# Side-chain requirements at a nanobody interface with the PIAS2 PINIT domain

An isoleucine in a phenylalanine-rich β-strand marks the centre of this site on the PINIT domain of the rat E3 SUMO-protein ligase PIAS2. It offers both its side chain and its backbone to the binder, a 123-residue nanobody. All structures and binding effects described here are predicted by computation, and none is measured in the laboratory.

Target sequence: QPSPPIPPVHPDVQLKTLPFYDVLDVLIKPTSLVQSSIQRFQEKFFIFALTPQQVREICISRDFLPGGRRDYTVQVQLRLCLAETSCPQEDNYPNSLCIKVNGKLFPLPGYAPPPKNGIEQKRPGRPLNITSLVRLSSAVPNQISISWASEIGKNYSMSVYLVRQL

Starting nanobody: QLQLQESGPGLVKPSETLSLTCTVSGGSVNSHKYAWGWIRQPPGKGLEWIGHIFFGGITFYNPSLENRVTISVDTSKNQFSLKLSSVTAADTAVYYCARGPGYEVETLEVDYRGQGTLVTVSS

Computed backbone of the complex, before any changes:
């Protein structure tokens, strides 16, 4: 495959703030999901590292819930939005979104809306708490794979935050 | 203030190895937040990403060059380096060392770069 050009600096995509979370750090600033004009389906890989203090804060914040679930009040949160700079953006998923964290599939939360006129409807976007799939180690980085179907006239951004749930 | 300075020979013979070093001052190459990399600009052409190295020694290379490229870090000297083997006249370019966030594995968004050094491949 041809190598991609060096992308432009993407200066001003901003997500709407979430009222029940404090942002502790920006692990990946809003970064474009650049799509090929030829391929319908895209896959991009992203990488981030945690400091020893961040690993400790996530680990200390863990709570255990019924059914063996783990709940973290300090979380790694993935957000997806349109790559628009005119106003703060709501969470918004590209078509056919598939996310893997460290090679493991992250199931999207909520329910898929029913088909309308035989056409499959996109899930409403929301922030994604990927903490359970993050390697809680400061010695190795974490990888996120985002796959999606291209949409004419729409470009998306991804970003990753360390947050505290209030 | 962060500064990046390229050093190395400006003339390399065809089939030999181009070797450049970037000295970093005002910051550390051993950072969880940044990748360190090389870009080049052939005469009259746009910028081309060569590759970069992220925390933990993880390297990402332009697939068109990956057979010939090695990027490494020397944390004791606060330097990182480029080796490009088997050069031809097509490798003549201004070479820049650069820093960026390193979030992407197929390219490097650059927030700081050096002044650049011309490397000419000629007999």
């Amino acid at each position: 495959q041809p190598s991609p050009p060096i992308p432009p600096v993407h200066p001003d995509v901003q997500l709407k703030t979430l009222p029940f979370y404090d942002v502790l750090d920006v692990l990946i600033k809003p970064t474009s999901l650049v799509q090929s004009s030829i391929q319908r389906f895209q896959e991009k890989f992203f990488i981030f590292a945690l400091t020893p203090q961040q690993v400790r804060e996530i680990c200390i914040s863990r709570d255990f819930l019924p059914g063996g679930r783990r709940d973290y009040t300090v979380q790694v949160q993935l957000r997806l939005c349109l790559a628009e700079t005119s106003c703060p953006q709501e969470d918004n998923y590209p078509n056919s979104l598939c996310i893997k964290v460290n090679g493991k599939l992250f199931p999207l939360p909520g329910y898929a809306p029913p088909p309308k006129n035989g056409i499959e409807q996109k899930r409403p976007g929301r922030p994604l708490n990927i903490t359970s799939l993050v390697r809680l180690s400061s010695a190795v980085p974490n990888q996120i794979s985002i796959s999606w179907a291209s949409e004419i006239g729409k470009n998306y951004s991804m970003s990753v935050y360390l947050v505290r749930q209030l | 203030q962060l500064q990046l300075q390229e050093s190395g020979p400006g003339l390399v013979k065809p089939s030999e190895t181009l070797s450049l070093t970037c000295t970093v001052s005002g910051g550390s190459v051993n950072s969880h937040k940044y990748a360190w990399g090389w870009i080049r600009q052939p005469p009259g052409k746009g910028l081309e990403w060569i590759g970069h190295i992220f925390f933990g020694g993880i390297t990402f290379y332009n697939p068109s060059l990956e057979n010939r490229v090695t990027i490494s870090v020397d944390t004791s000297k606060n330097q990182f380096s480029l080796k490009l083997s088997s050069v031809t006249a097509a490798d003549t370019a201004v070479y820049y060392c650069a820093r960026g966030p390193g979030y992407e594995v197929e390219t490097l968004e650059v927030d700081y770069r050096g002044q650049g050094t011309l490397v000419t491949v000629s007999s």

Numbering is sequential along each chain and follows no antibody scheme. Initially, H32 in the binder's CDR1 loop rests against target A49 and T51, while K33 pairs with target D25. In CDR2, F54, I58 and F60 cover a patch that includes the target's central I47 and nearby P141. CDR3 lies along the strand, with salt bridges to target K29 and K44.

## CDR3 along the central strand

The first step changes Y to Q at position 103 and E to W at position 104, and is predicted to be damaging. Binder Q103 preserves the tyrosine's hydrogen bonds and adds one to target T31, but loses packing against L27 and K29. Binder W104 additionally reaches target P7. The gains may not repay the lost tyrosine ring, although the two effects cannot be separated.

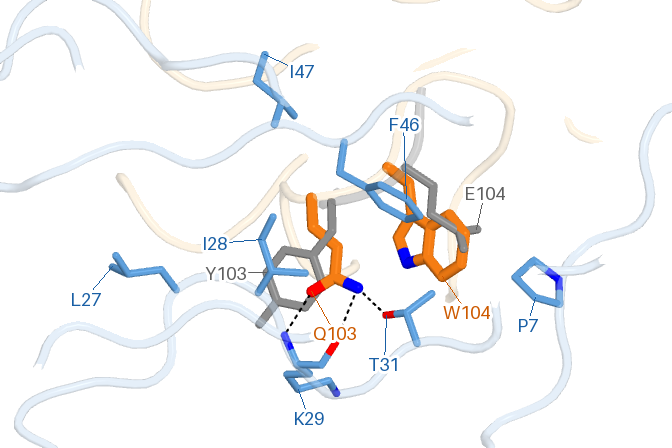
Y to Q at position 103 and E to W at position 104, with old side chains in gray, new ones in orange, and target residues including I28, K29 and F46 in blue. The close-ups each come from a single predicted structure, whose polar contacts are dashed; the text counts only contacts that most of the models share.

Changing E to L at position 104 and T to S at position 107 is predicted to be advantageous, and this design becomes the current lead. Binder L104 retains contact with target F46 and leaves T31, while position 107 has no stable contact before or after. The pose shifts, bringing binder V105 onto target I47 and binder H32 onto target L50, at the cost of polar bonds to target K29. Leucine plausibly suits a phenyl ring better than glutamate does, but neither mutation is tested alone.

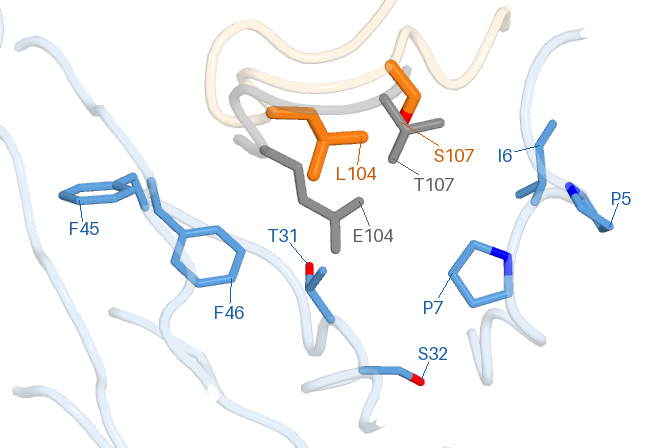
E to L at position 104 and T to S at position 107, near target T31, F45 and F46.

## The three loops around target F46 to T51

The combination of H to S at position 32 and Y to I at position 103 is predicted to be severely damaging. No reliable pose emerges. In the current lead, H32 covers target A49 to T51 and Y103 covers target I28 and K29, so removing both rings may loosen two anchors at once.

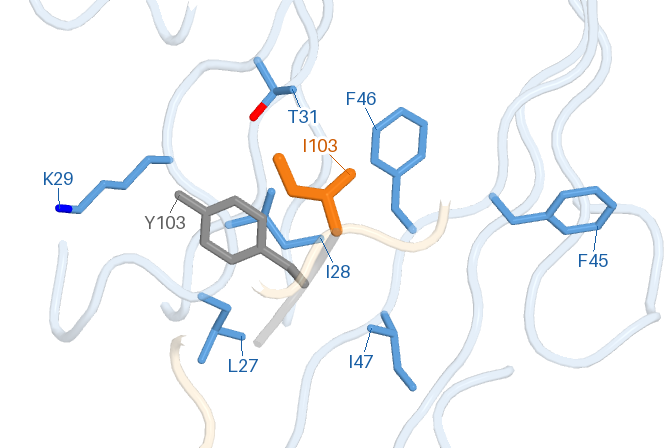
Y to I at position 103, with target I28, K29 and I47.

A single mutation, L to G at position 104, is also predicted to be severely damaging. The binder can no longer be placed with confidence. Glycine leaves no side chain to meet target F46 and probably makes CDR3 more flexible.

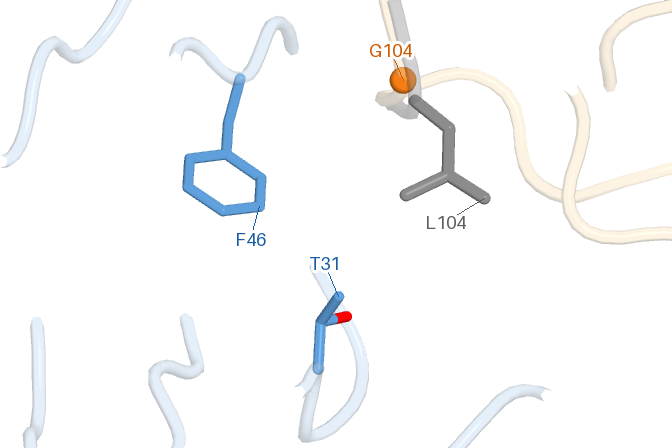
L to G at position 104, beside target T31 and F46.

The next step combines H to R at position 32 with F to Y at position 54 and is predicted to be highly damaging. The original residues flank target A49, with binder F54 also touching target I47 and P141. The new pose is too uncertain to show which replacement is responsible.

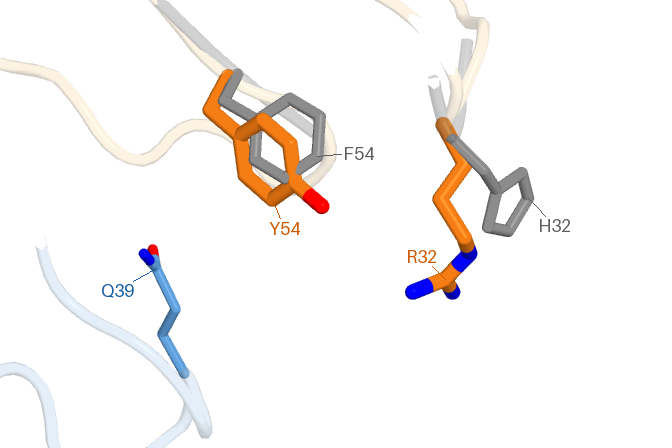
H to R at position 32 and F to Y at position 54, with the old binder laid onto the new pose and target Q39 drawn.

In CDR3, G to A at position 102 is predicted to be severely damaging. Both residues merely graze target I47, so the local contacts offer no explanation. Elsewhere, binder F55 leaves target A139 and binder V105 leaves target I47, suggesting that the loop may need a conformation accessible to glycine.

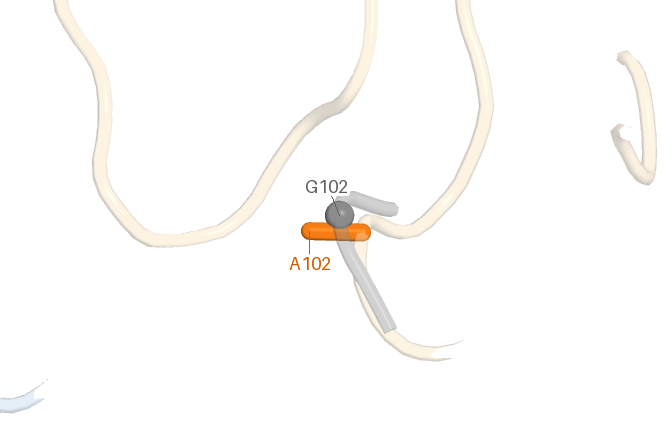
G to A at position 102, with no target residue close enough to be drawn.

## The charged rim and the CDR1–CDR2 patch

Shortening E to D at position 106 is predicted to be advantageous, and the mutation is carried forward. Both acids form a salt bridge with target K44. Aspartate may hold that pairing with less side-chain freedom to lose, although the contacts themselves do not distinguish them.

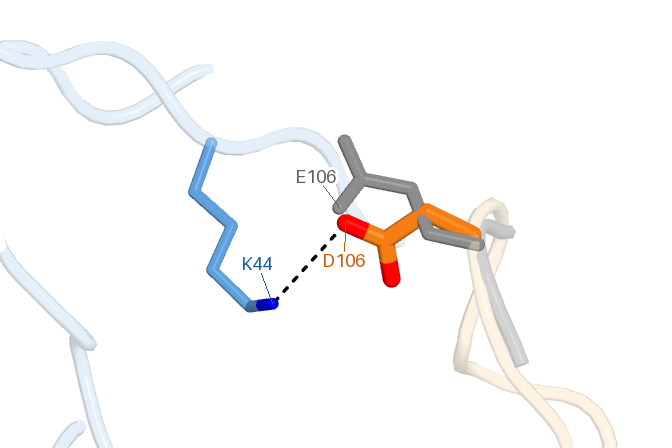
E to D at position 106, beside target K44.

On its own, H to S at position 32 is predicted to be severely damaging. Histidine spans target A49, L50 and T51, whereas the serine variant has no dependable pose. Serine is probably too small to cover this surface.

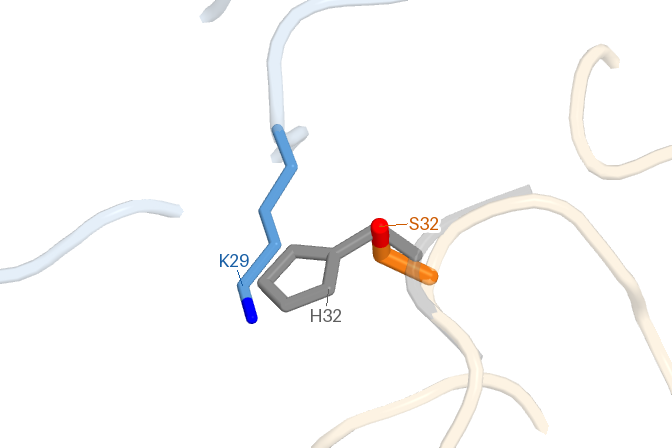
H to S at position 32, with the old binder superimposed on the new pose and target K29 drawn.

Together, K to I at position 33 and I to W at position 58 are predicted to be highly damaging. Binder I33 forfeits the salt bridge to target D25 and finds no lasting partner. Binder W58 touches only target P141, as isoleucine does, so the pair appears to surrender a charge interaction for little local gain.

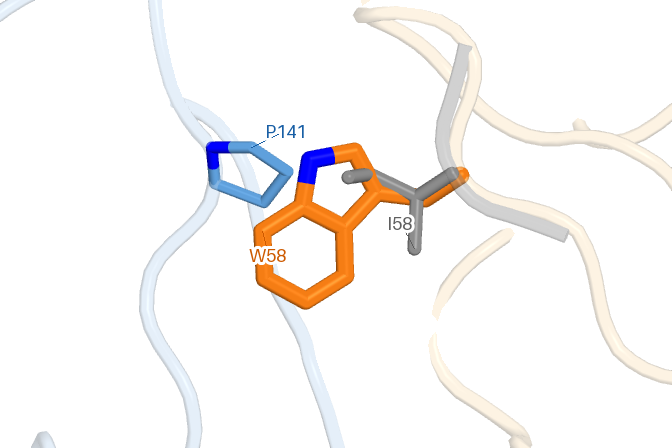
I to W at position 58, next to target P141.

Pairing F to Y at position 54 with L to I at position 104 is predicted to be severely damaging. Binder Y54 adds a hydrogen bond to the target A49 backbone, and binder I104 reaches target P8 and T31 as well as F46. However, binder H32, K33 and V105 lose target T51, D25 and I47, respectively. The local gains may disturb the wider fit.

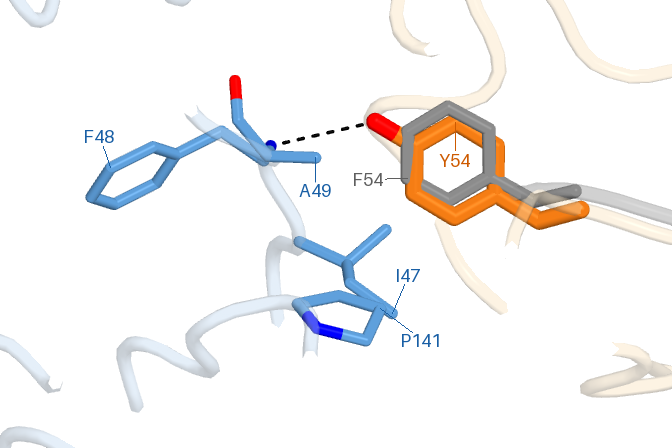
F to Y at position 54, among target I47, F48, A49 and P141.

## CDR3 and CDR1 across the target's strands and loops

Enlarging V to L at position 110 is predicted to be highly damaging. Valine has no persistent target contact, whereas leucine meets P4 in the target's N-terminal segment. Binder H32, F55 and Y103 each lose a contact, so peripheral packing seems a poor exchange for packing at the main site.

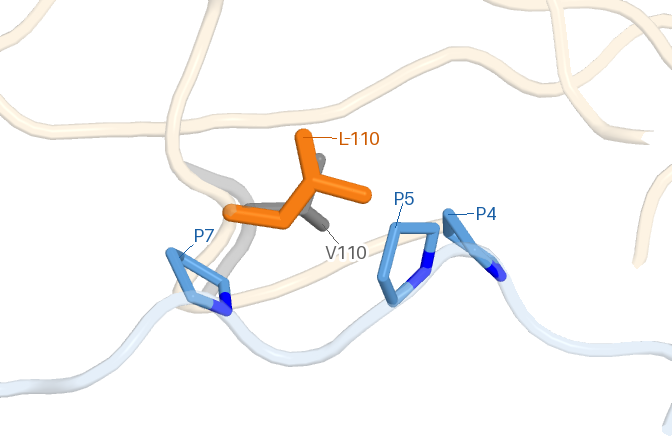
V to L at position 110, near target P4, P5 and P7.

The step that changes G to V at position 102 and Y to M at position 103 is predicted to be severely damaging. The pose shifts, and binder V102 takes over the tyrosine's packing against target I28 and K29. Binder M103 keeps the backbone hydrogen bond to target I47. As with alanine, a side chain at position 102 may distort the loop, though losing the ring could also contribute.

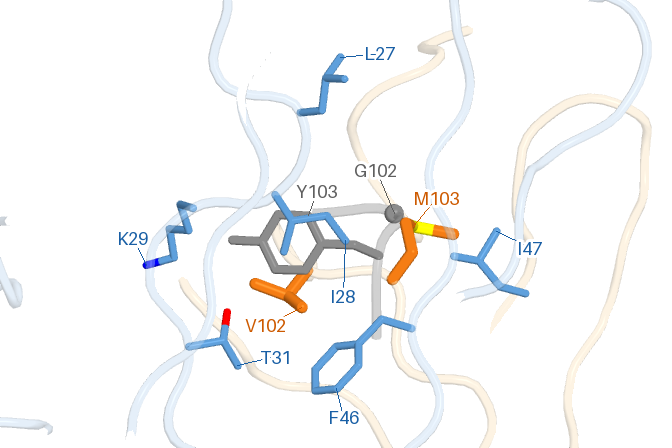
G to V at position 102 and Y to M at position 103, with target I28, K29, F46 and I47.

Replacing two charges, K to Y at position 33 and E to I at position 109, is predicted to be damaging. Binder Y33 trades the salt bridge for hydrogen bonds to target D25 and Q54 and packing on T51. Binder I109 settles against target P8, which glutamate only brushes. These neutral contacts may not make up for the ion pair.

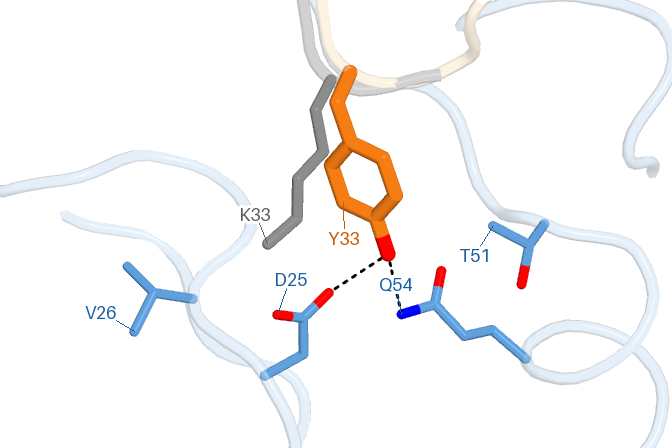
K to Y at position 33, near target D25, T51 and Q54.

Taken alone, K to F at position 33 is likewise predicted to be damaging. The ring lies against target K29 but cannot pair with D25, and binder D106 also loses its bridge to target K44. All three replacements at position 33 are consistent with a preference for positive charge.

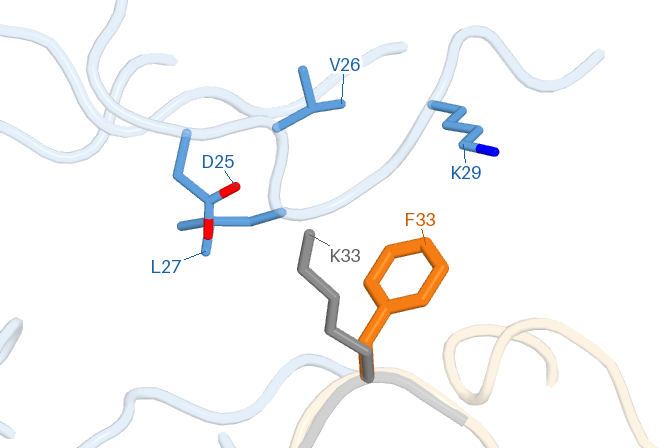
K to F at position 33, with target D25, V26, L27 and K29.

Introducing V to M at position 105 and V to M at position 110 is predicted to be highly damaging. Binder M105 adds target F46 to its contacts with F45 and I47, while binder M110 finds no regular partner. Binder L104 and D106 lose target F46 and K44, respectively, perhaps because M105 crowds them.

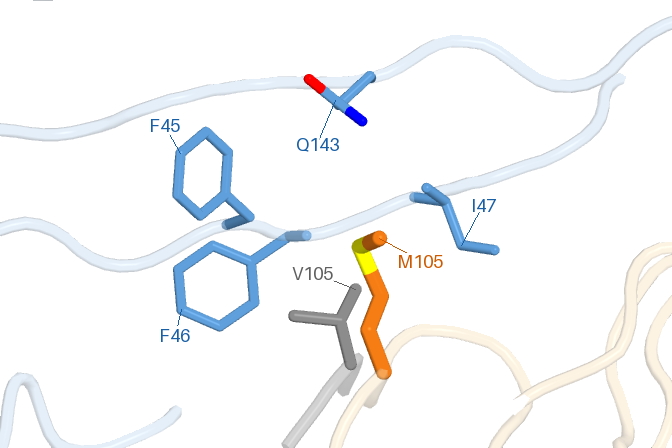
V to M at position 105, beside target F45, F46 and I47.

By itself, H to R at position 32 is predicted to be slightly advantageous, and it enters the current lead. Arginine keeps the packing on target A49 and T51, extends to S138, and hydrogen-bonds to the backbones of L50 and S138. Its long chain and guanidinium group plausibly suit these backbone carbonyls. This casts suspicion on binder Y54 in the earlier pairing, although that design also differs at position 106.

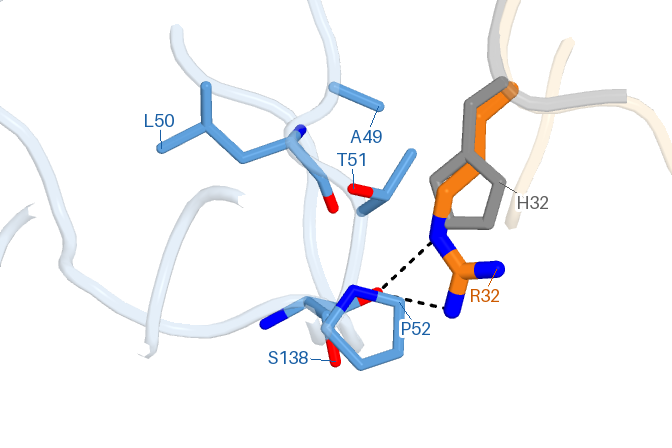
H to R at position 32, among target A49, L50, T51 and S138.

## The assembled interface

The best design carries R32, L104, D106 and S107, which together are predicted to be strongly advantageous relative to the start. Its interface is modelled with confidence.

Final nanobody: QLQLQESGPGLVKPSETLSLTCTVSGGSVNSRKYAWGWIRQPPGKGLEWIGHIFFGGITFYNPSLENRVTISVDTSKNQFSLKLSSVTAADTAVYYCARGPGYLVDSLEVDYRGQGTLVTVSS

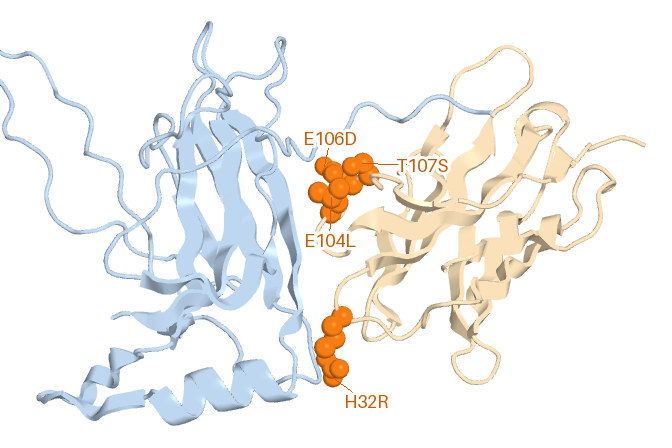
The whole final complex, with the target in pale blue, the binder in pale orange and side chains that differ from the start as orange spheres.

The predictions favor a binder that covers the target strand from F45 to A49 with closely fitted hydrophobic side chains. In CDR3, this means glycine at 102, then a tyrosine at 103 that covers target I28 and K29 and bonds to the I47 backbone, then leucine at 104 and valine at 105. In CDR2, F54, F55, I58 and F60 supply nonpolar cover for target I47, A49, A139 and P141.

At the edges, the predictions favor a large hydrogen-bond donor at binder position 32, arginine slightly more than histidine, and a short acid at 106 facing target K44. Lysine remains preferred at binder position 33, although its salt bridge is absent from the final model. They argue against small residues at 32 or 104, a side chain at 102 and, less directly, extra bulk at 54 or 105. Enlarging position 110 is also disfavored, as is gaining contact with the target's N-terminal segment at the expense of the central site.